A phenylalanine on one helix of our target, an EthD domain-containing protein from Streptomyces, offers a greasy patch surrounded by tyrosines, arginines and aspartates. We are going to follow a nanobody as it is mutated against that site. Every structure and outcome here comes from computation, and none from measurement.

Here is the target: MSEGDLVGESLYVRFQGTRRSPRGHFPGIFALANGLAREGRLSAEQYRFWRAGNDWYDAHYTNPSHVDPTVYDRDLNPGAVAWFKTSAVRLIERVDGYLELLAAHDVDCERVESTDPGKIIYEDDEQVVVVPWQSDSPRGMVRQPNGPEETPPA

And here is the starting nanobody: QVQLQESGGGLVQAGGSLRLSCAASGSNISLYSMGWYRQAPGKQRELVAHSNSSGNTKYADSVKGRFTISRDNAKNTVYLQMNSLKPEDTAVYYCNANEGFFVDPGDLYWGQGTQVTVSS

Here is the predicted structure of the unmutated complex.
Amino acid sequence: MSEGDLVGESLYVRFQGTRRSPRGHFPGIFALANGLAREGRLSAEQYRFWRAGNDWYDAHYTNPSHVDPTVYDRDLNPGAVAWFKTSAVRLIERVDGYLELLAAHDVDCERVESTDPGKIIYEDDEQVVVVPWQSDSPRGMVRQPNGPEETPPA
Amino acid sequence: QVQLQESGGGLVQAGGSLRLSCAASGSNISLYSMGWYRQAPGKQRELVAHSNSSGNTKYADSVKGRFTISRDNAKNTVYLQMNSLKPEDTAVYYCNANEGFFVDPGDLYWGQGTQVTVSS
Repeated sequence: MSEGDLVGESLYVRFQGTRRSPRGHFPGIFALANGLAREGRLSAEQYRFWRAGNDWYDAHYTNPSHVDPTVYDRDLNPGAVAWFKTSAVRLIERVDGYLELLAAHDVDCERVESTDPGKIIYEDDEQVVVVPWQSDSPRGMVRQPNGPEETPPA
Repeated sequence: QVQLQESGGGLVQAGGSLRLSCAASGSNISLYSMGWYRQAPGKQRELVAHSNSSGNTKYADSVKGRFTISRDNAKNTVYLQMNSLKPEDTAVYYCNANEGFFVDPGDLYWGQGTQVTVSS
């Protein structure tokens, strides 16, 4: 926490729910949205957004499991989750539509930032996958319940 | 949640063909990105073919032009057509369903695998 002197250089961003899963982690925004689709809760317009959005992300960045199929293995990498690098502006800006979709269904989702979210087990130009440190929160984590007071760097 | 069962493996001579099937239950494959992976003894599991929920496909360089992934949403089944098989294609082949690209650990689903053995 107190080691924030390189915040702009190594800042990571994750959009996640506000309630822990049974496994103890906060589910990511895409997992939350996919859950609504699986439960049949999306309107026709919401479904078209969700389908097109997922297809766009699939076409525009690397799925870590395609490079390392063990990256999300529960035994080898317990609790592994992905974080955007703050430089991944094009990926981050498209999250807004997912936030609106979740809000329409009363699913809370927050933007969290961290300079040290966990042990990096996969990295590319736009993202990291980390195994969280053993604490309840990532190191350097900043939670913004009312989010709009400043815009993170692009 | 989604359960996957592979079939169609077996012993085949080099140059031959096999078609693997992956039958899904418990959820519709139209909601998933689907993939085939393989693992040879002593090697890491590797991606062979991927089909996103819109039907766009990607292939490992080692299988391009020989293998084809396809879907039949009505049968809730994904296929891997394997042509011009080589001994180095010998492996256990696994079907995978993925709920998205930024998945959490609980979003990956695997089948039990089906053995493919290519004799020279």

Numbering runs sequentially along each chain, with no antibody scheme. That phenylalanine is the target's Phe30, and at the start the binder's CDR3 covers it with Phe101 and Phe102. CDR1 lies by the target's Trp50 and Arg51, and CDR2 faces its Asp55 and Asp58. Each mutant is made from the best design so far, the incumbent, and compared with it.

When we change serine 30 to alanine, leucine 31 to aspartate and histidine 50 to glutamine, contact with the target should weaken sharply. In CDR1, Ser30 hydrogen-bonds through its backbone to target Arg51 and Leu31 rests on target Arg38 and Trp50, while CDR2's His50 bonds to target His66. The mutant cannot be placed reliably, so lost packing is only a guess at the cause.

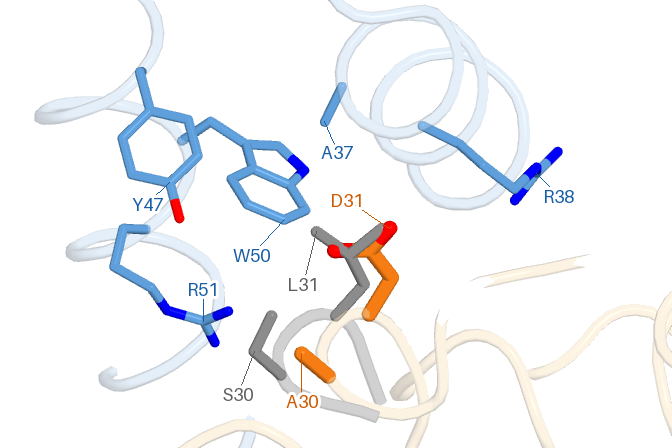
Leucine 31 to aspartate and serine 30 to alanine, with old side chains gray, new ones orange, and target residues, including Arg38, Trp50 and Arg51, blue. These views use one predicted model apiece and draw its polar contacts as dashes; the discussion ignores those that don't recur across predictions.

With serine 30 to arginine and tyrosine 32 to aspartate, both in CDR1, engagement likely fades. The arginine finds no stable partner, and the aspartate lands near target Asp58, where like charges may repel. The binder shifts, and its Leu31 leaves target Trp50.

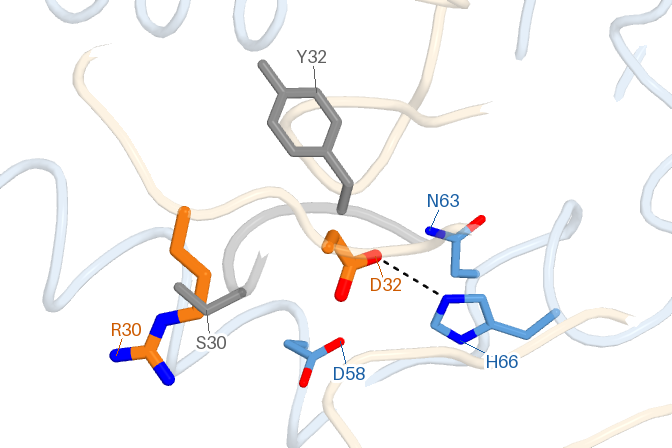
Tyrosine 32 to aspartate and serine 30 to arginine, with target Asp58 and His66 and the old binder overlaid on the new pose.

Grafting glycine 106 to aspartate and leucine 108 to isoleucine onto the incumbent improves its predicted grip. Where CDR3's glycine hardly reaches the target, aspartate makes a salt bridge with target Arg23 and a hydrogen bond to Ser21, plausibly suiting this basic edge. The isoleucine stays on target Tyr72 and adds a backbone bond to Arg74. Both mutations carry forward.

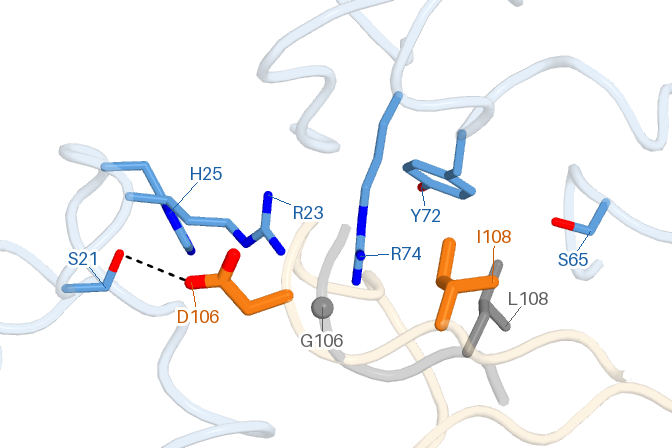
Glycine 106 to aspartate and leucine 108 to isoleucine, with target Ser21, Arg23, Tyr72 and Arg74.

When phenylalanine 101 to tyrosine and phenylalanine 102 to histidine are applied, contact should persist about unchanged. The tyrosine retains the old packing and adds a hydrogen bond to target Asn54, while the histidine stays on target Phe30 but loses Tyr61, among others. Gain and loss may cancel, and the incumbent stays.

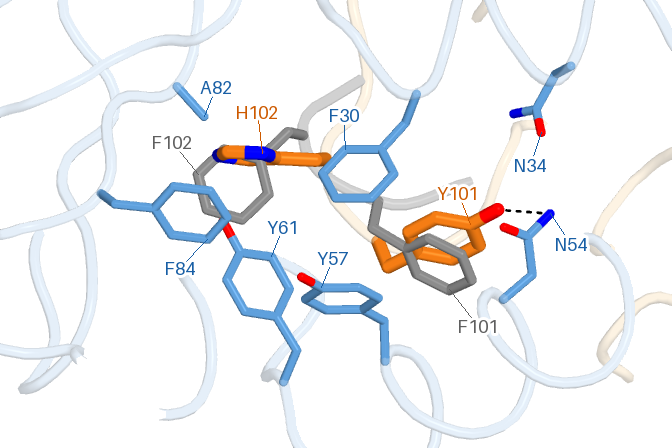
Phenylalanine 101 to tyrosine and phenylalanine 102 to histidine, with target Phe30, Asn54 and Tyr61.

For valine 103 to isoleucine with aspartate 106 to glycine, engagement likely declines. CDR3 rearranges: position 103 moves from target Tyr72 to the patch around Phe30 and Ala82, and the neighbouring phenylalanines give up some contacts. Glycine also forfeits the salt bridge to target Arg23, so either mutation could be responsible.

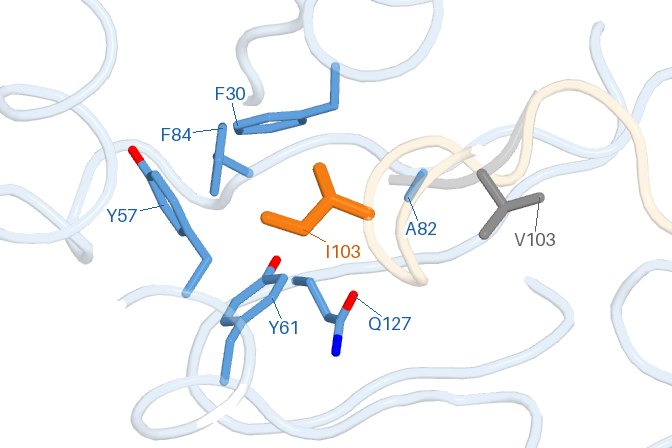
Valine 103 to isoleucine, with target Phe30, Tyr61 and Ala82 and the old binder overlaid on the new pose.

Putting serine 30 to glutamate and isoleucine 108 to proline into the incumbent loosens its modelled grip. Binder position 30 only grazes target Arg51 either way. Proline looks the likelier cause, since this rigid residue loses both the packing against target Tyr72 and the backbone bond to Arg74.

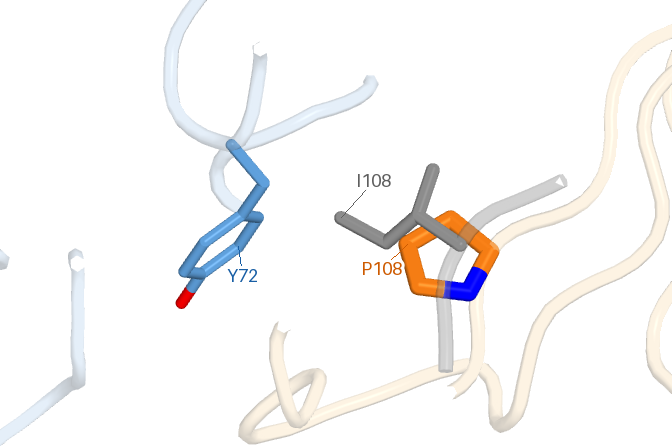
Isoleucine 108 to proline, with target Tyr72.

When we change aspartate 104 to phenylalanine and aspartate 106 to histidine, contact should weaken. These CDR3 acids pair with target Arg14 and Arg23, respectively. The phenylalanine finds no lasting contact, and the histidine lies against Arg23 without a salt bridge, suggesting that rings replace those charge pairs poorly.

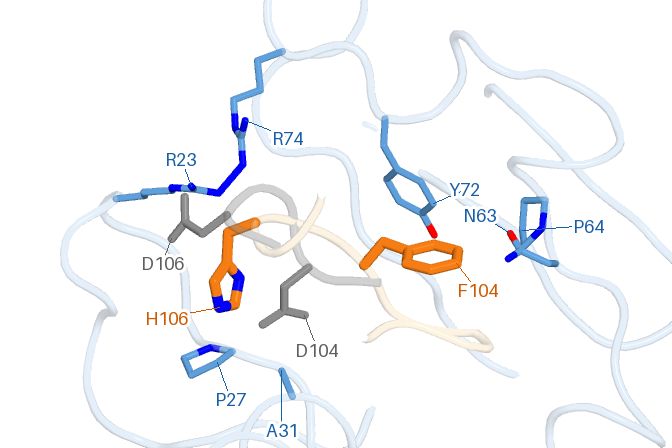
Aspartate 104 to phenylalanine and aspartate 106 to histidine, with target Arg23, Pro27 and Arg74.

With serine 33 to asparagine in CDR1 and serine 53 to alanine in CDR2, engagement likely intensifies. The direct contacts hardly explain it: the asparagine just brushes target Asp58, and the alanine gives up a hydrogen bond to target Arg51. Binder His50 gains a bond to that Asp58, so the benefit may be indirect. We keep both.

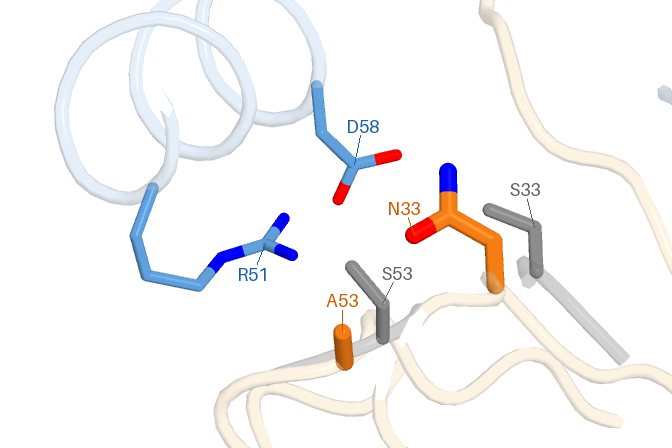
Serine 33 to asparagine and serine 53 to alanine, with target Arg51 and Asp58.

Grafting on serine 54 to tyrosine and phenylalanine 101 to tyrosine greatly loosens the predicted grip. In CDR2, a hydrogen bond to target Asp55 gives way to a bulky ring against Asp55 and Arg51. Binder Tyr101 meanwhile slips off target Phe30. That tyrosine is tolerated in an earlier mutant, so suspicion leans toward the CDR2 mutation.

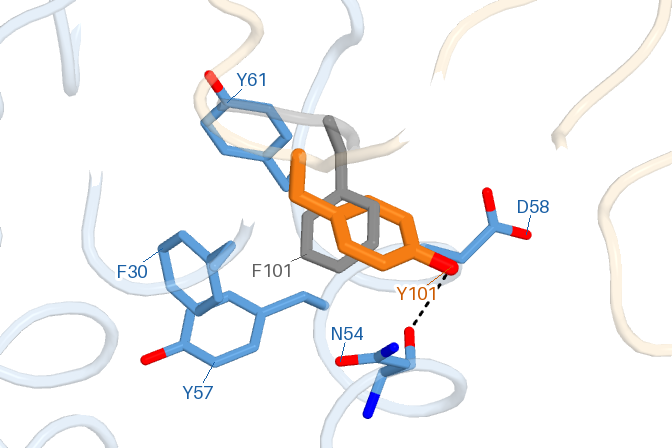
Phenylalanine 101 to tyrosine, with target Phe30, Tyr57, Asp58 and Tyr61.

When glutamate 99 to glycine, glycine 100 to alanine and phenylalanine 101 to tyrosine come together, contact should stay much the same. The glutamate's salt bridge to target Arg38 disappears, but binder Asp107 takes it over. Likewise, the tyrosine leaves target Phe30 as the alanine arrives there. CDR3 seems to compensate, and the incumbent stands.

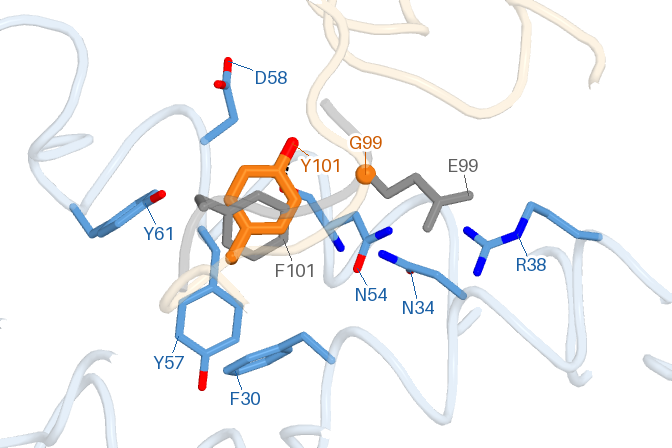
Glutamate 99 to glycine and phenylalanine 101 to tyrosine, with target Phe30, Asn34 and Arg38.

For asparagine 52 to arginine with aspartate 107 to valine, engagement likely falls steeply. You might expect arginine to suit target Asp58, but it bonds to the backbone there and forms no salt bridge. Its CDR2 neighbours lose hydrogen bonds to target Asp55, Asp58 and His66, perhaps through crowding. Binder position 107 merely skims target Ala31, before and after.

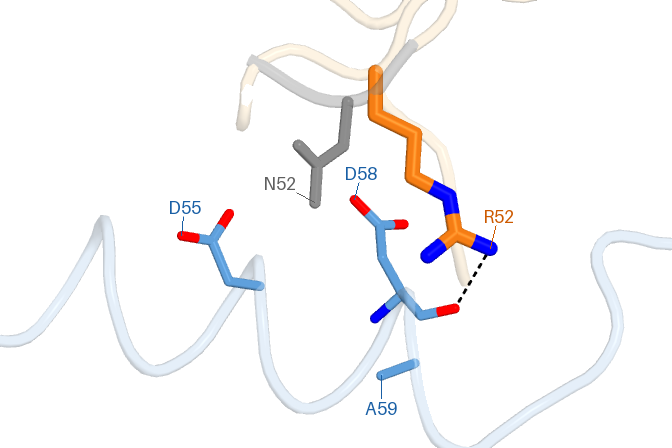
Asparagine 52 to arginine, with target Asp55, Asp58 and Ala59.

Adding asparagine 33 to histidine and glutamate 99 to alanine loosens the computed grip. The histidine settles against target Asp58, and the alanine loses target Arg38, which again pairs with binder Asp107. We have already seen the glutamate removed at no net cost, so its charge alone is an unlikely explanation, and the contacts leave the cause open.

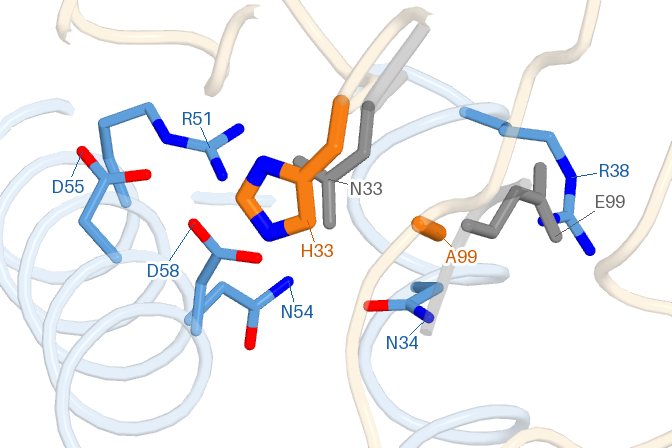
Asparagine 33 to histidine and glutamate 99 to alanine, with target Asn34, Arg38 and Asp58.

When lysine 58 to histidine and aspartate 106 to tyrosine are applied, contact should weaken. Binder position 58, in CDR2, has no consistent partner in either form. The tyrosine still lies against target Arg23 and His25 but cannot make the salt bridge, which again points to the value of an acid here.

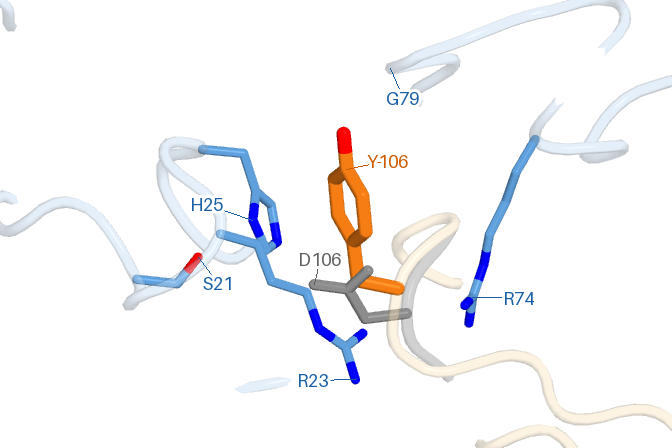
Aspartate 106 to tyrosine, with target Arg23, His25 and Arg74.

With glutamate 99 to methionine and phenylalanine 102 to valine, engagement likely remains steady. Methionine lacks the salt bridge but lies along target Arg38 and reaches Trp50. The smaller valine keeps target Phe30 and Phe84 while losing Tyr61, Ala82 and Gln127. These changes may offset each other, and this mutant is set aside.

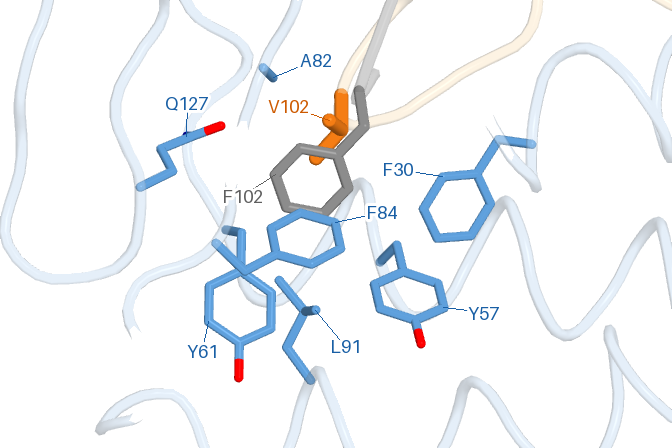
Phenylalanine 102 to valine, with target Phe30, Tyr61, Ala82 and Phe84.

Grafting phenylalanine 101 to isoleucine and phenylalanine 102 to valine onto the incumbent improves its expected grip. Isoleucine holds target Phe30, Tyr57 and Tyr61, so that patch does not require a ring. Valine moves over to target Tyr72, keeping the backbone bond to Tyr61. Smaller side chains may let CDR3 reseat, with binder Val103 now on target Phe30 and paired backbone to backbone with Ala82. Both mutations carry forward.

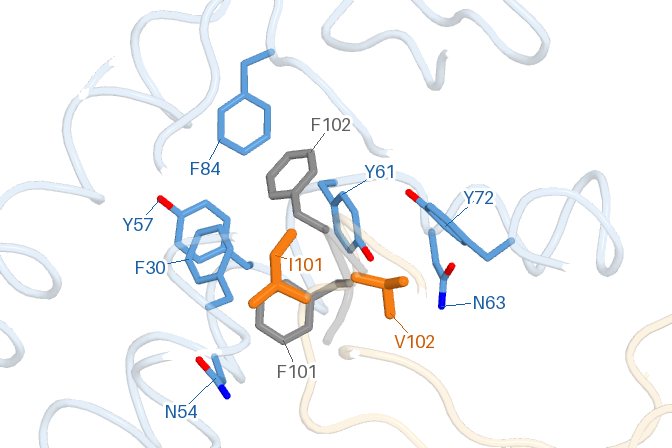
Phenylalanine 101 to isoleucine and phenylalanine 102 to valine, with target Phe30, Tyr57, Tyr61 and Tyr72.

When we change asparagine 52 to serine and aspartate 104 to leucine, contact should weaken greatly. Binder position 52 is by now only marginally in touch with target Asp58, and serine is no different. Leucine loses the salt bridge to target Arg14 and the bond to the Gly28 backbone, with no stable contact in return. Backbone bonds to target Arg51 go too, suggesting a wider disturbance.

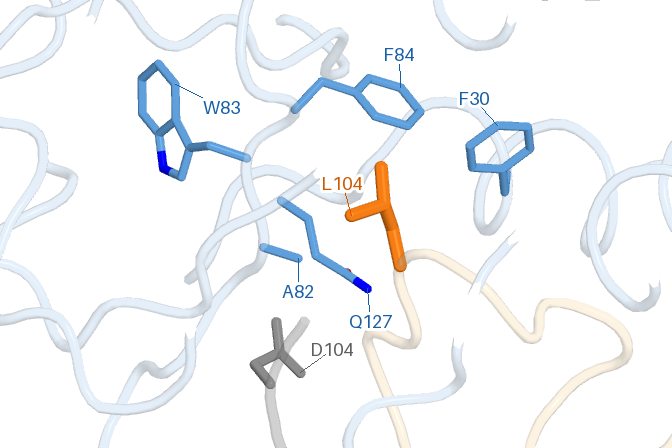
Aspartate 104 to leucine, with target Phe30, Ala82 and Phe84 and the old binder overlaid on the new pose.

With glutamate 99 to methionine, valine 103 to threonine and aspartate 104 to glycine, engagement likely intensifies. Methionine trades the salt bridge for packing along target Arg38, still touching Asn34 and Trp50. Threonine, shaped like valine, preserves its contacts. Glycine gives up the pairing with target Arg14, so that charge is dispensable here, and the earlier trouble at binder position 104 may come from greasy bulk. No single mutation can take the credit, and we keep all three.

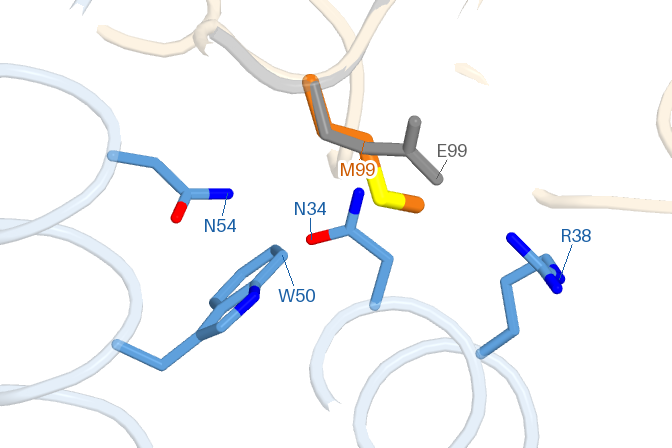
Glutamate 99 to methionine, with target Asn34, Arg38, Trp50 and Asn54.

Introducing aspartate 106 to threonine and isoleucine 108 to tyrosine loosens the predicted grip severely. The aspartate by now pairs with target Arg74, and neutral threonine loses that bridge. The tyrosine lies on target Ser65 instead of Tyr72, and binder Pro105 also lets go of target Arg74. This stretch of CDR3 appears to lose its anchorage.

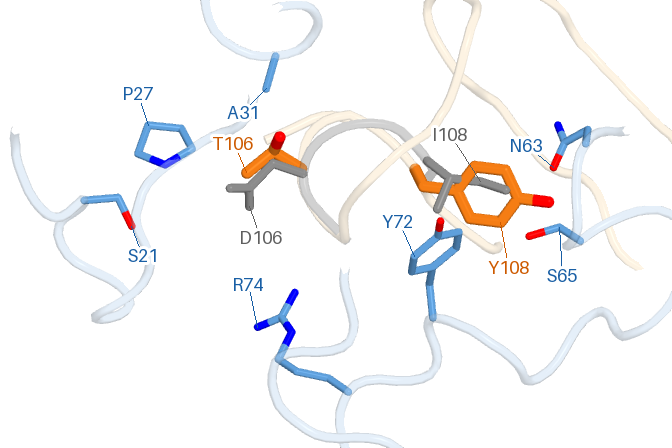
Aspartate 106 to threonine and isoleucine 108 to tyrosine, with target Ala31, Ser65, Tyr72 and Arg74.

The best design overall is therefore the incumbent carrying Asn33, Ala53, Met99, Ile101, Val102, Thr103, Gly104, Asp106 and Ile108. It is predicted to engage the target far better than the start, and its interface is modelled with confidence.

Here is its sequence: QVQLQESGGGLVQAGGSLRLSCAASGSNISLYNMGWYRQAPGKQRELVAHSNASGNTKYADSVKGRFTISRDNAKNTVYLQMNSLKPEDTAVYYCNANMGIVTGPDDIYWGQGTQVTVSS

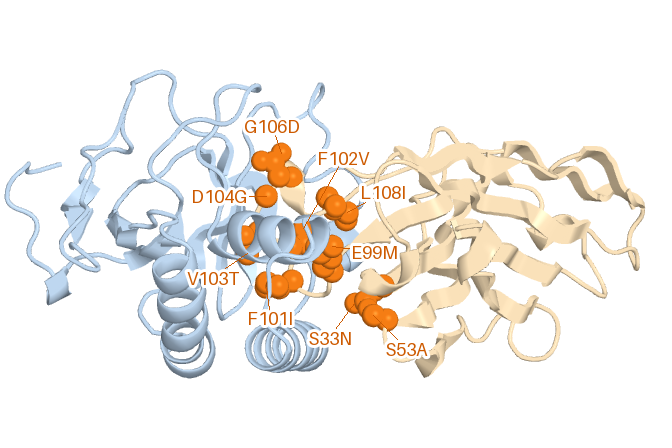
The whole final complex, with the target pale blue, the binder pale orange, and side chains that differ from the start as orange spheres.

So what does this target want? The predictions favor an interface carried by CDR3, although mutations come in groups, so individual preferences remain inferences. They favor compact, branched side chains at binder positions 101 to 103, covering target Phe30 and the nearby tyrosines while the backbone bonds to Tyr61 and Ala82. They also favor methionine at binder position 99 along target Arg38 and Trp50, an acid at binder 106 facing a target arginine, and an aliphatic residue at binder 108 on target Tyr72. In CDR1, Leu31 supplies further packing on target Trp50.

On the binder, the predictions argue against large hydrophobic residues at 104, proline or tyrosine at 108, bulky replacements at 52 and 54, and an acid at 32, close to target Asp58. Most consistently, they favor keeping the binder's Asp106, since every mutant that removes it is predicted to fare worse.